The starting design is an antibody Fv modelled against the strands of its target, the U6 snRNA-associated Sm-like protein LSm8.

Target sequence: MSTALESYINRTVAIITSDGRMIVGTLKGFDQTINLILDESHERVFSSSQGVEQVVLGLYIVRGDNVAVIGEIDEETDSTLDLGNIRAEPLNSVVH

Starting design: VH: QVQLVQSGAEVKKPGASVKVSCKASGYSFTLNATHWVRQAPGQGLEWMGRIIPLIADTKYAPRLQDRVTMTRDTSTSTVYMELSSLRSEDTAVYYCARDSNDDDGGLSTFAYWGQGTTVTVSS VL: DVVMTQSPLSLPVTLGQPASISCKSSQSFGESSSYLFINWFQQRPGQSPRRLIYKNSTLDSGVPDRFSGSGSGTDFTLKISRVEAEDVGVYYCMQDLDFPYTFGQGTRLEIK

Predicted structure:
């Protein structure tokens, strides 16, 4: 197992998928092909015209072949964000 | 194909414990949650809790959390549910059920069910 | 806990006629995609439950297309367009949004 990814266990992570979605949740585990188990997860949906929408996902698996970026959420900074006032273009799909 | 095969029927006295097994076959055991659901005679379904076998992470129904323990053995692809301090009200059929992955990478719950294990608690 | 209340509890139906089962939640599933955490199960006499519908409206593999699910907010419905003899059994709705997961009390479908 990757020791770097093990350090994220039980931390709040943000996953950027290859198809351009941002999934936020608690990393509970992963396997050899980097399939990720997230608990209490949601998707953050960005648009240029509306605030960030949070779509509830609950217990969720991100397939390893769809993981583009993994990062830990800084809870202090994230808690100060006003997602309803953030505007950004949606991410494009990552082309292989 | 996924199959869940449970251990056989049990007869117990009040105050005893019971441990029911659920063996999975046909695919990846470790990532998907296994749930336990019980059904008292003539009654509906009650969710008891779930375990994620890869990491042995558990969540239990609050009504049962002081008496239920779920464990697993990854080498045999088996999940166990143990219920202690049995009462006559615990007489029920106990089912294991397993989540499946959907095409989006999310979990779709209770996709596969075991055959059920009858537990009878009587004096 | 989220309470799921089914009606009717007993549903006698003539073969070939439609059937409709209601499931009401004590908590709104009106927020973004939360309605996708409603599922439907069938339990035939003497058998384990079988999933029919997940994510509110998605038919499980092998389930006939005469079954359909719909709803939002607090009101959810399972419909059978033409009841067949094999449909006899008890039907349960279930929510898997919040722990503990909860089932409705069940609707017994019988052929008149």
């Amino acid at each position: 197992m990757s020791t770097a990814l093990e350090s994220y266990i039980n931390r709040t992570v943000a996953i950027i998928t290859s198809d351009g979605r941002m999934i936020v949740g608690t990393l509970k585990g992963f396997d050899q092909t980097i399939n990720l188990i997230l608990d209490e997860s949601h998707e953050r949906v960005f648009s240029s015209s509306q605030g960030v929408e949070q779509v509830v996902l609950g217990l969720y698996i991100v397939r390893g072949d769809n993981v583009a970026v993994i990062g830990e959420i800084d809870e202090e900074t994230d808690s100060t964000l006003d997602l309803g006032n953030i505007r950004a273009e949606p991410l494009n799909s990552v082309v292989h | 194909q996924v199959q869940l095969v449970q251990s056989g029927a049990e007869v117990k006295k009040p105050g005893a414990s019971v441990k029911v097994s659920c063996k999975a076959s046909g695919y990846s055991f470790t990532l998907n949650a296994t749930h336990w659901v019980r059904q008292a005679p003539g009654q509906g379904l009650e969710w008891m809790g779930r375990i994620i076998p890869l990491i042995a992470d558990t969540k239990y129904a609050p009504r049962l959390q002081d008496r239920v323990t779920m464990t697993r053995d990854t080498s045999t692809s088996t999940v166990y549910m143990e219920l202690s301090s049995l009462r006559s009200e615990d007489t029920a059929v106990y089912y294991c059920a397993r989540d499946s992955n959907d095409d989006d990478g999310g979990l779709s719950t209770f996709a596969y069910w075991g055959q059920g294990t009858t537990v009878t608690v009587s004096s | 806990d989220v309470v799921m209340t089914q009606s009717p509890l007993s549903l006698p139906v003539t073969l070939g006629q439609p059937a409709s089962i209601s499931c009401k939640s004590s908590q709104s599933f009106g927020e973004s995609s939360s309605y996708l955490f409603i599922n439907w199960f069938q339990q035939r006499p003497g058998q384990s439950p079988r999933r029919l519908i997940y994510k509110n409206s998605t038919l499980d593999s092998g389930v006939p297309d005469r079954f359909s699910g719909s709803g939002s907010g607090t009101d959810f419905t399972l419909k059978i367009s033409r009841v067949e003899a094999e449909d006899v059994g008890v039907y349960y709705c279930m929510q898997d949004l919040d722990f503990p997961y909860t089932f409705g009390q069940g609707t017994r479908l019988e052929i008149k």

All structures and outcomes here are predictions rather than measurements, and real binding may differ. Residues are numbered sequentially along each chain, not by an antibody scheme.

Heavy-chain L31 in CDR-H1 and I52 and L54 in CDR-H2 gather around target I37. Nearby, heavy-chain D57 and K59 form salt bridges with target K28 and D39, respectively. CDR-H3 lies along target L59 to I61 and hydrogen-bonds to the backbone there, while light-chain F37 in CDR-L1 rests on target V56 and L57. Each mutant is made from and compared with the template, the best design so far.

How does heavy-chain R50K+D57S change predicted binding? In CDR-H2, R50 has no consistent target contact, while D57 pairs with target K28.

It erodes predicted binding severely, and the mutant cannot be placed reliably on the target. Serine gives up the charge that attracts K28, and lysine lacks arginine's broad hydrogen-bonding group, but this pair alone cannot show which matters. The template stays.

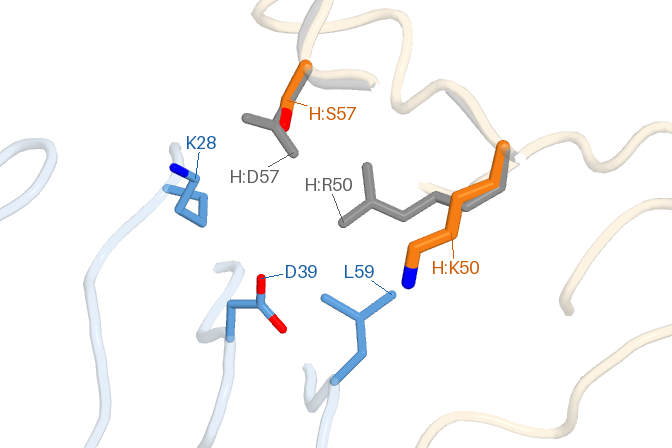
Heavy-chain R50K+D57S is laid onto the template's pose near target K28, D39 and L59, with old side chains gray, new ones orange and target residues blue. In every panel, a dashed line is a polar contact in that particular model; some don't hold up in repeat predictions, and the text doesn't count them.

Light-chain S33, in CDR-L1, grazes target V55 and V56. Does the S33W mutant bind less well than the template?

Yes, it is predicted to bind less well and is set aside. No dependable binding arrangement emerges, perhaps because tryptophan's double ring is too large for the space beside this strand.

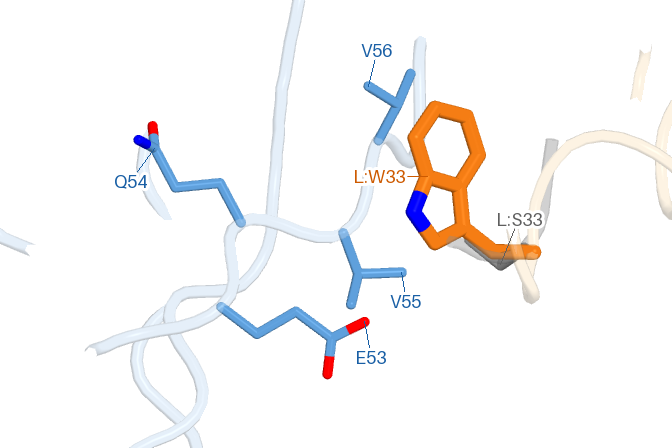
Light-chain S33W is shown with target E53, Q54, V55 and V56.

Does light-chain S33F, replacing the same serine beside target V55 and V56, weaken or strengthen the association?

It does neither in the prediction, so serine stays. The phenyl ring rests on target V55, while light-chain F37 gains contact with target G58 and light-chain L97 with target V56. The ring apparently fits, but the added contacts bring no clear benefit.

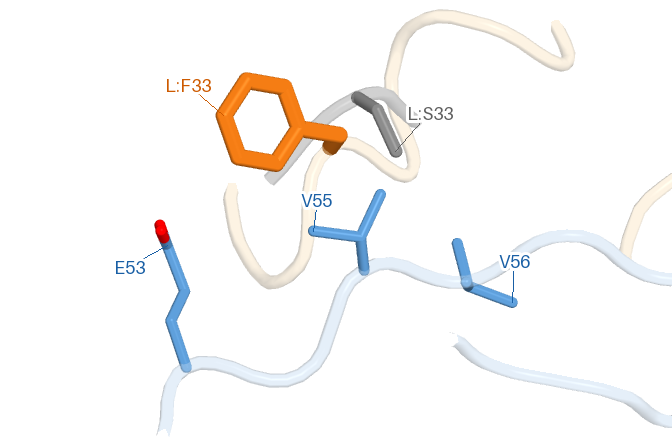
Light-chain S33F is shown with target E53, V55 and V56.

Heavy-chain I55, in CDR-H2, lies against target K28. Does I55V favour or disfavour binding?

Predicted binding is about the same, and the template is unchanged. Valine, one carbon smaller, only brushes target K28 and G29, which suggests that the closer contact of isoleucine contributes little.

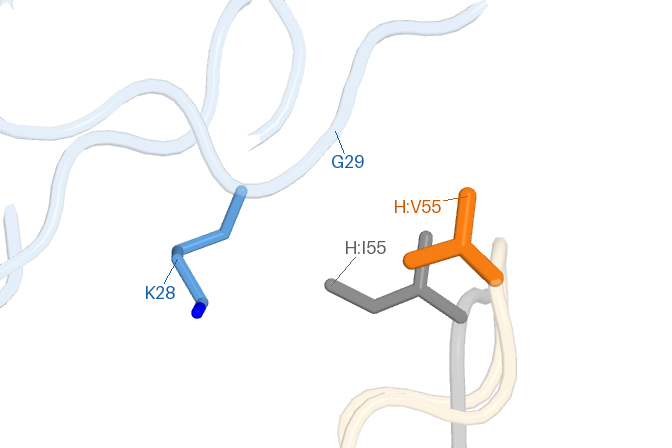
Heavy-chain I55V is shown with target K28 and G29.

Heavy-chain L31 nestles against target D31, N35 and I37. What does L31Y do to binding?

It sharply erodes predicted binding and is dropped. The model finds no trustworthy placement for the mutant. A long, rigid ring with a polar tip may fit poorly where the compact leucine meets I37.

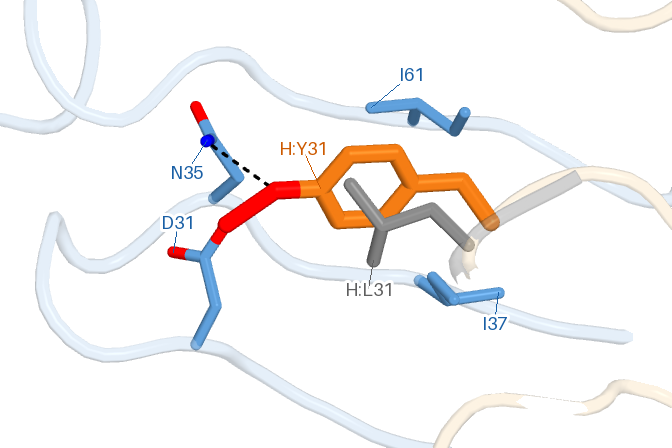
Heavy-chain L31Y is shown with target D31, N35, I37 and I61.

Does heavy-chain R50K alone, replacing an arginine without a regular target partner, bind less well than the template?

Yes, far less well in the prediction, with no convincing pose, so arginine stays. This mutation is enough to produce a loss like that of R50K+D57S, leaving the effect of D57S unknown. The template's contacts do not explain it; arginine may support the neighbouring loops or offer reach that lysine lacks.

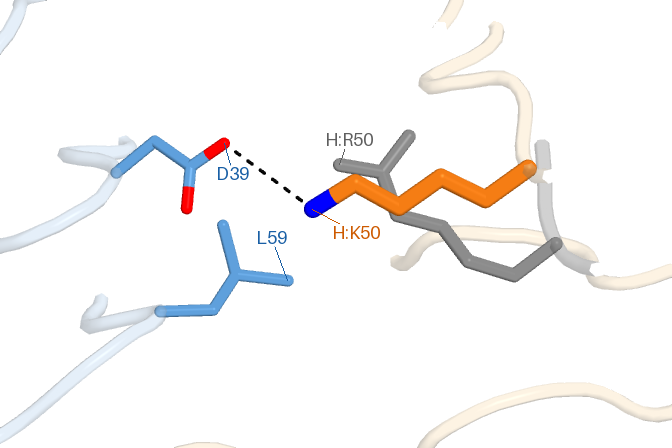
Heavy-chain R50K is shown with target D39 and L59.

Light-chain S32, in CDR-L1, makes only glancing contact with target Q54, V55 and V56. Does S32K weaken or strengthen the association?

It strengthens the predicted association, and this mutant becomes the template. K32 lies against target Q54 and V56 and forms a backbone-to-backbone hydrogen bond with V56, which light-chain L97 now contacts too. No salt bridge appears, so the gain probably comes from lysine's long hydrocarbon stem and the backbone pairing more than from its charge.

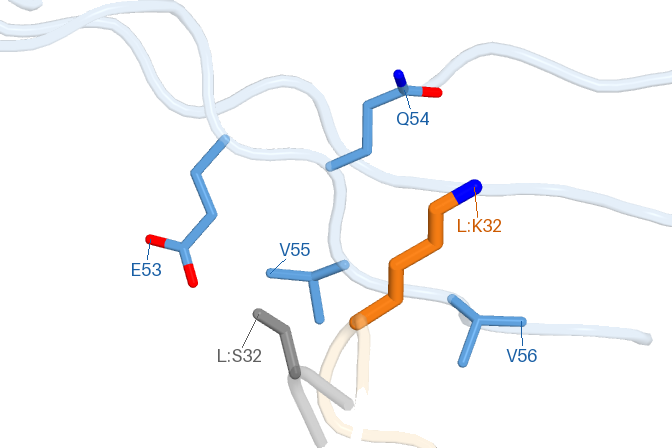
Light-chain S32K is shown with target E53, Q54, V55 and V56.

Does light-chain K32Y, replacing the lysine now settled on target Q54 and V56, favour or disfavour binding?

It strongly disfavours predicted binding, and lysine is kept. The complex is too uncertain for new contacts to be read. Tyrosine's bulky ring may be unable to follow the strand as a flexible lysine does.

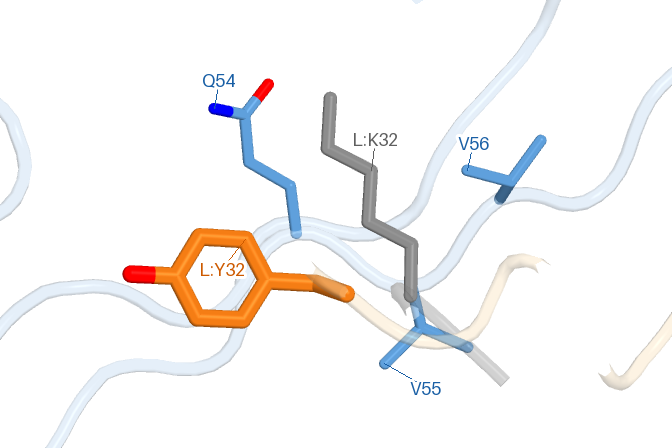
Light-chain K32Y is shown with target Q54, V55 and V56.

Light-chain S33 still only skims target V55 and V56. How does S33Y change binding?

Predicted binding falls steeply, no reliable pose remains, and serine stays. Phenylalanine is tolerated here in the starting design, so the extra hydroxyl may be hard to accommodate. However, the neighbouring light-chain residue is now K32, which could also leave less room for a ring.

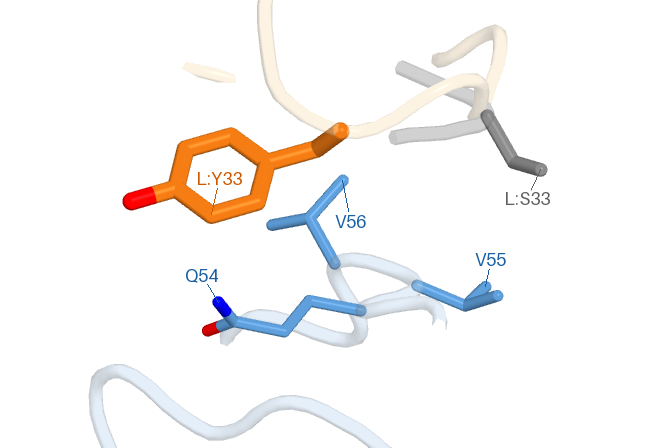
Light-chain S33Y is laid onto the template's pose beside target Q54, V55 and V56.

Heavy-chain L31 contacts target D31, N35 and I37, while light-chain K32 holds target Q54 and V56. Does heavy-chain L31E + light-chain K32M bind less well than the template?

Yes, it is expected to bind far less well and is discarded. Its position on the target is unresolved. Glutamate would put a negative charge near target D31 and remove hydrophobic cover from I37, a plausible cost, though neither mutation is tested alone.

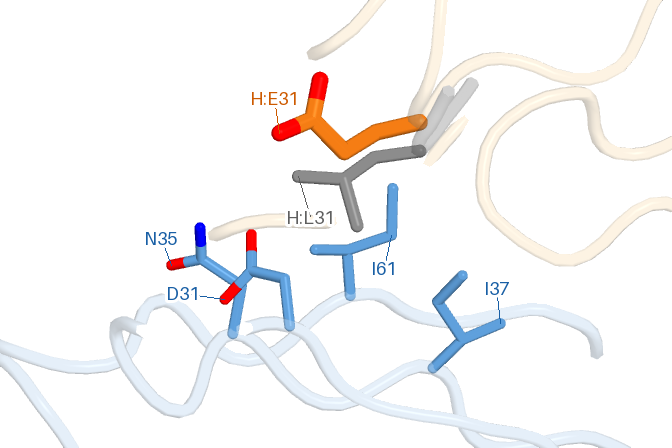
Heavy-chain L31E is shown with target D31, N35, I37 and I61.

Heavy-chain L107, in CDR-H3, sits on target L59 and I61. Does L107Y weaken or strengthen the association?

It strengthens the modelled association and joins light-chain S32K in the template. Tyrosine rests on target L59 without clearly retaining the I61 contact, so the contacts alone do not explain the gain. Its flat ring may cover the hydrophobic surface around L59 better.

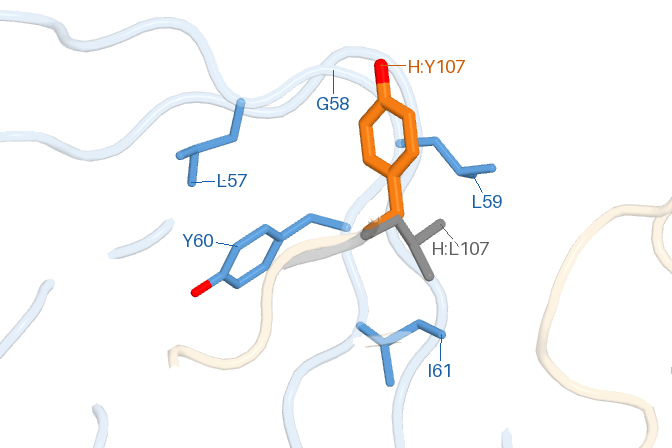
Heavy-chain L107Y is shown with target L57, G58, L59, Y60 and I61.

Light-chain K32 lies along target Q54 and V56 and pairs with the V56 backbone. Does K32I favour or disfavour binding?

It disfavours predicted binding, so lysine remains. Isoleucine contacts target E53 instead, and light-chain S33 now hydrogen-bonds to the backbone of target V56. Isoleucine branches close to the main chain, which may push the loop out of its earlier pairing.

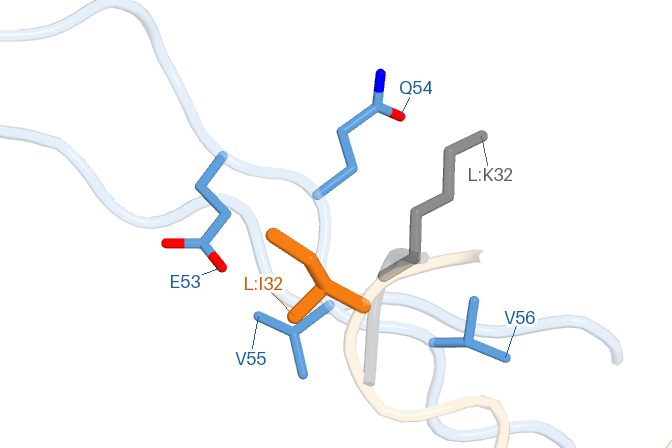
Light-chain K32I is shown with target E53, Q54, V55 and V56.

In this template, heavy-chain K59 in CDR-H2 only brushes target D39 and E40, and light-chain K32 still engages target Q54 and V56. How does heavy-chain K59H + light-chain K32L change binding?

It greatly erodes predicted binding and is not kept. Leucine preserves the contacts of K32, including the backbone hydrogen bond, but H59 has no lasting target contact, and heavy-chain D57 loses its bridge to target K28. Removing a positive charge near two acidic target residues is a plausible cause, although the mutations are not separated.

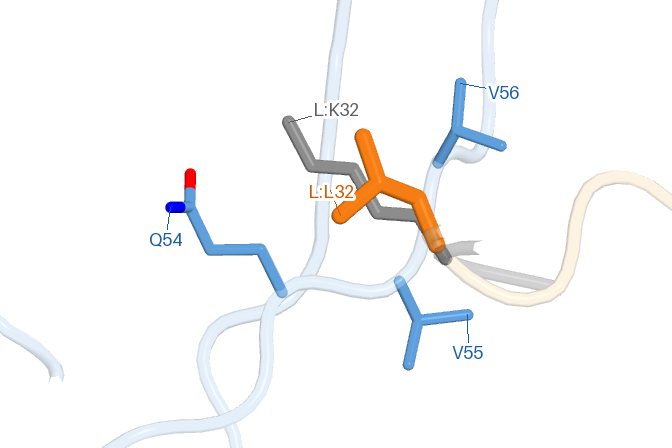
Light-chain K32L is shown with target Q54, V55 and V56.

Heavy-chain G105, in CDR-H3, pairs backbone to backbone with target I61, as light-chain K32 does with target V56. Does heavy-chain G105W + light-chain K32H bind less well than the template?

No, it is predicted to bind about as well, and the template stands. Histidine keeps the contacts with target Q54 and V56, while tryptophan trades the I61 hydrogen bond for contact with target R63. Gains and losses may cancel. The bridge from heavy-chain D57 to target K28 disappears here too, which suggests it is not essential.

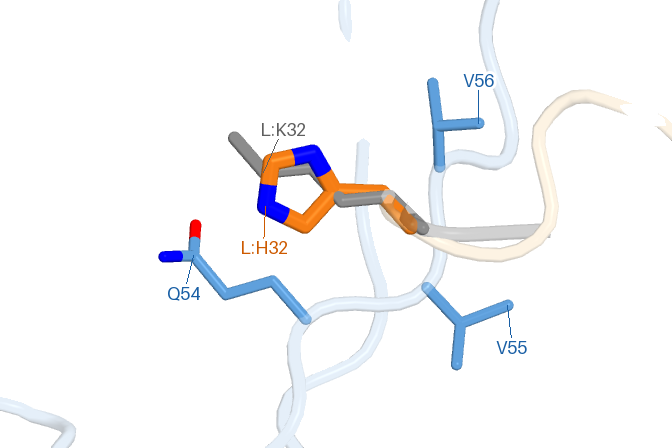
Light-chain K32H is shown with target Q54, V55 and V56.

Heavy-chain D104, in CDR-H3, makes a backbone hydrogen bond with target Y60. Does D104F weaken or strengthen the association?

It is computed to do neither, so aspartate stays. Phenylalanine gives up that bond and leans on target R63. Aromatic rings often sit well against arginine, and this contact may roughly repay the loss.

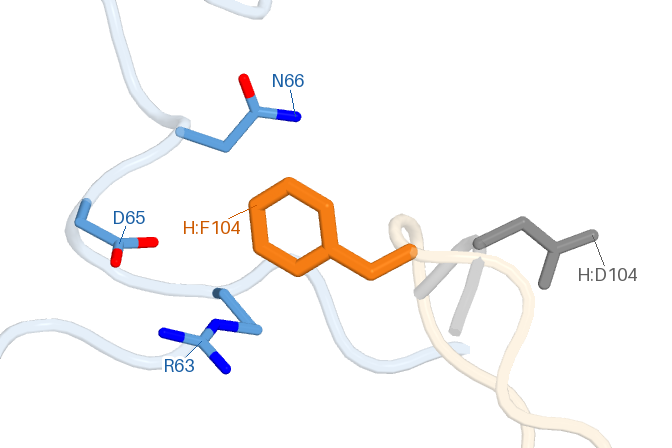
Heavy-chain D104F is shown with target R63, D65 and N66.

Also in CDR-H3, heavy-chain N101 grazes target I61 and R63, and heavy-chain G106 just reaches target Y60. Does N101I+G106T favour or disfavour binding?

It favours predicted binding, and both mutations are carried forward. I101 settles against target I61 and T106 against target Y60, while heavy-chain K59 gains a salt bridge with target E40. Added nonpolar surface probably fills loose spaces along this hydrophobic strand, though neither mutation can be credited alone.

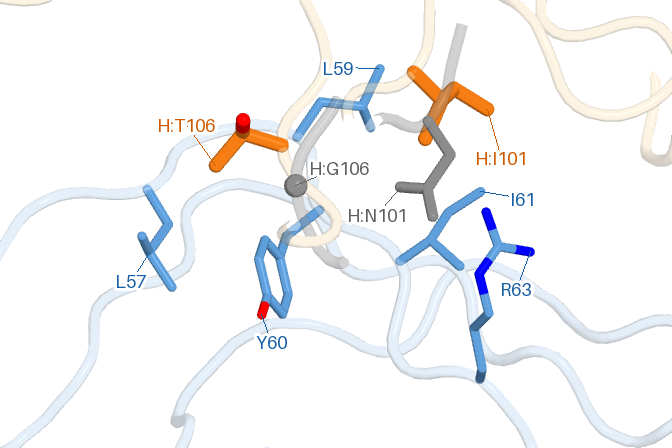
Heavy-chain N101I+G106T is shown with target L57, L59, Y60, I61 and R63.

The best design overall carries heavy-chain N101I+G106T+L107Y and light-chain S32K. It is predicted to bind far better than the starting design, with moderate confidence in the modelled interface.

Final design: VH: QVQLVQSGAEVKKPGASVKVSCKASGYSFTLNATHWVRQAPGQGLEWMGRIIPLIADTKYAPRLQDRVTMTRDTSTSTVYMELSSLRSEDTAVYYCARDSIDDDGTYSTFAYWGQGTTVTVSS VL: DVVMTQSPLSLPVTLGQPASISCKSSQSFGEKSSYLFINWFQQRPGQSPRRLIYKNSTLDSGVPDRFSGSGSGTDFTLKISRVEAEDVGVYYCMQDLDFPYTFGQGTRLEIK

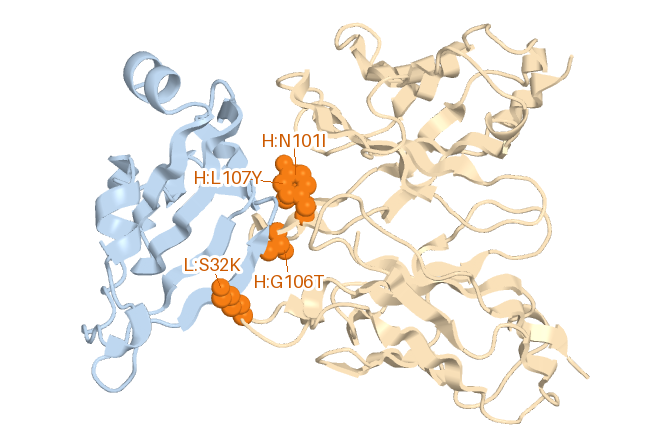
The whole final complex is shown with the target pale blue, the binder pale orange and side chains that differ from the start as orange spheres.

The predictions favour a binder that follows target V56 to I61 with both backbone hydrogen bonds and close hydrophobic contact. In CDR-H3, heavy-chain I101, T106 and Y107 supply aliphatic, small branched and aromatic side chains over target L59, Y60 and I61, while heavy-chain D104 and G105 supply the hydrogen bonds. At target V56, light-chain F37 provides a ring, and light-chain position 32 does best with a long, flexible lysine.

Around target I37, the predictions favour keeping the aliphatic cluster of heavy-chain L31, I52 and L54, although only L31 is varied. Target D39 and E40 suit positive partners: in the final model, heavy-chain R50 bridges to D39 and heavy-chain K59 to both.

The changes to avoid are lysine at heavy-chain 50, tyrosine and possibly an acid at heavy-chain 31, tyrosine or isoleucine at light-chain 32, and tryptophan or tyrosine at light-chain 33. Extra rings against target V55 or R63 add contacts without a predicted gain.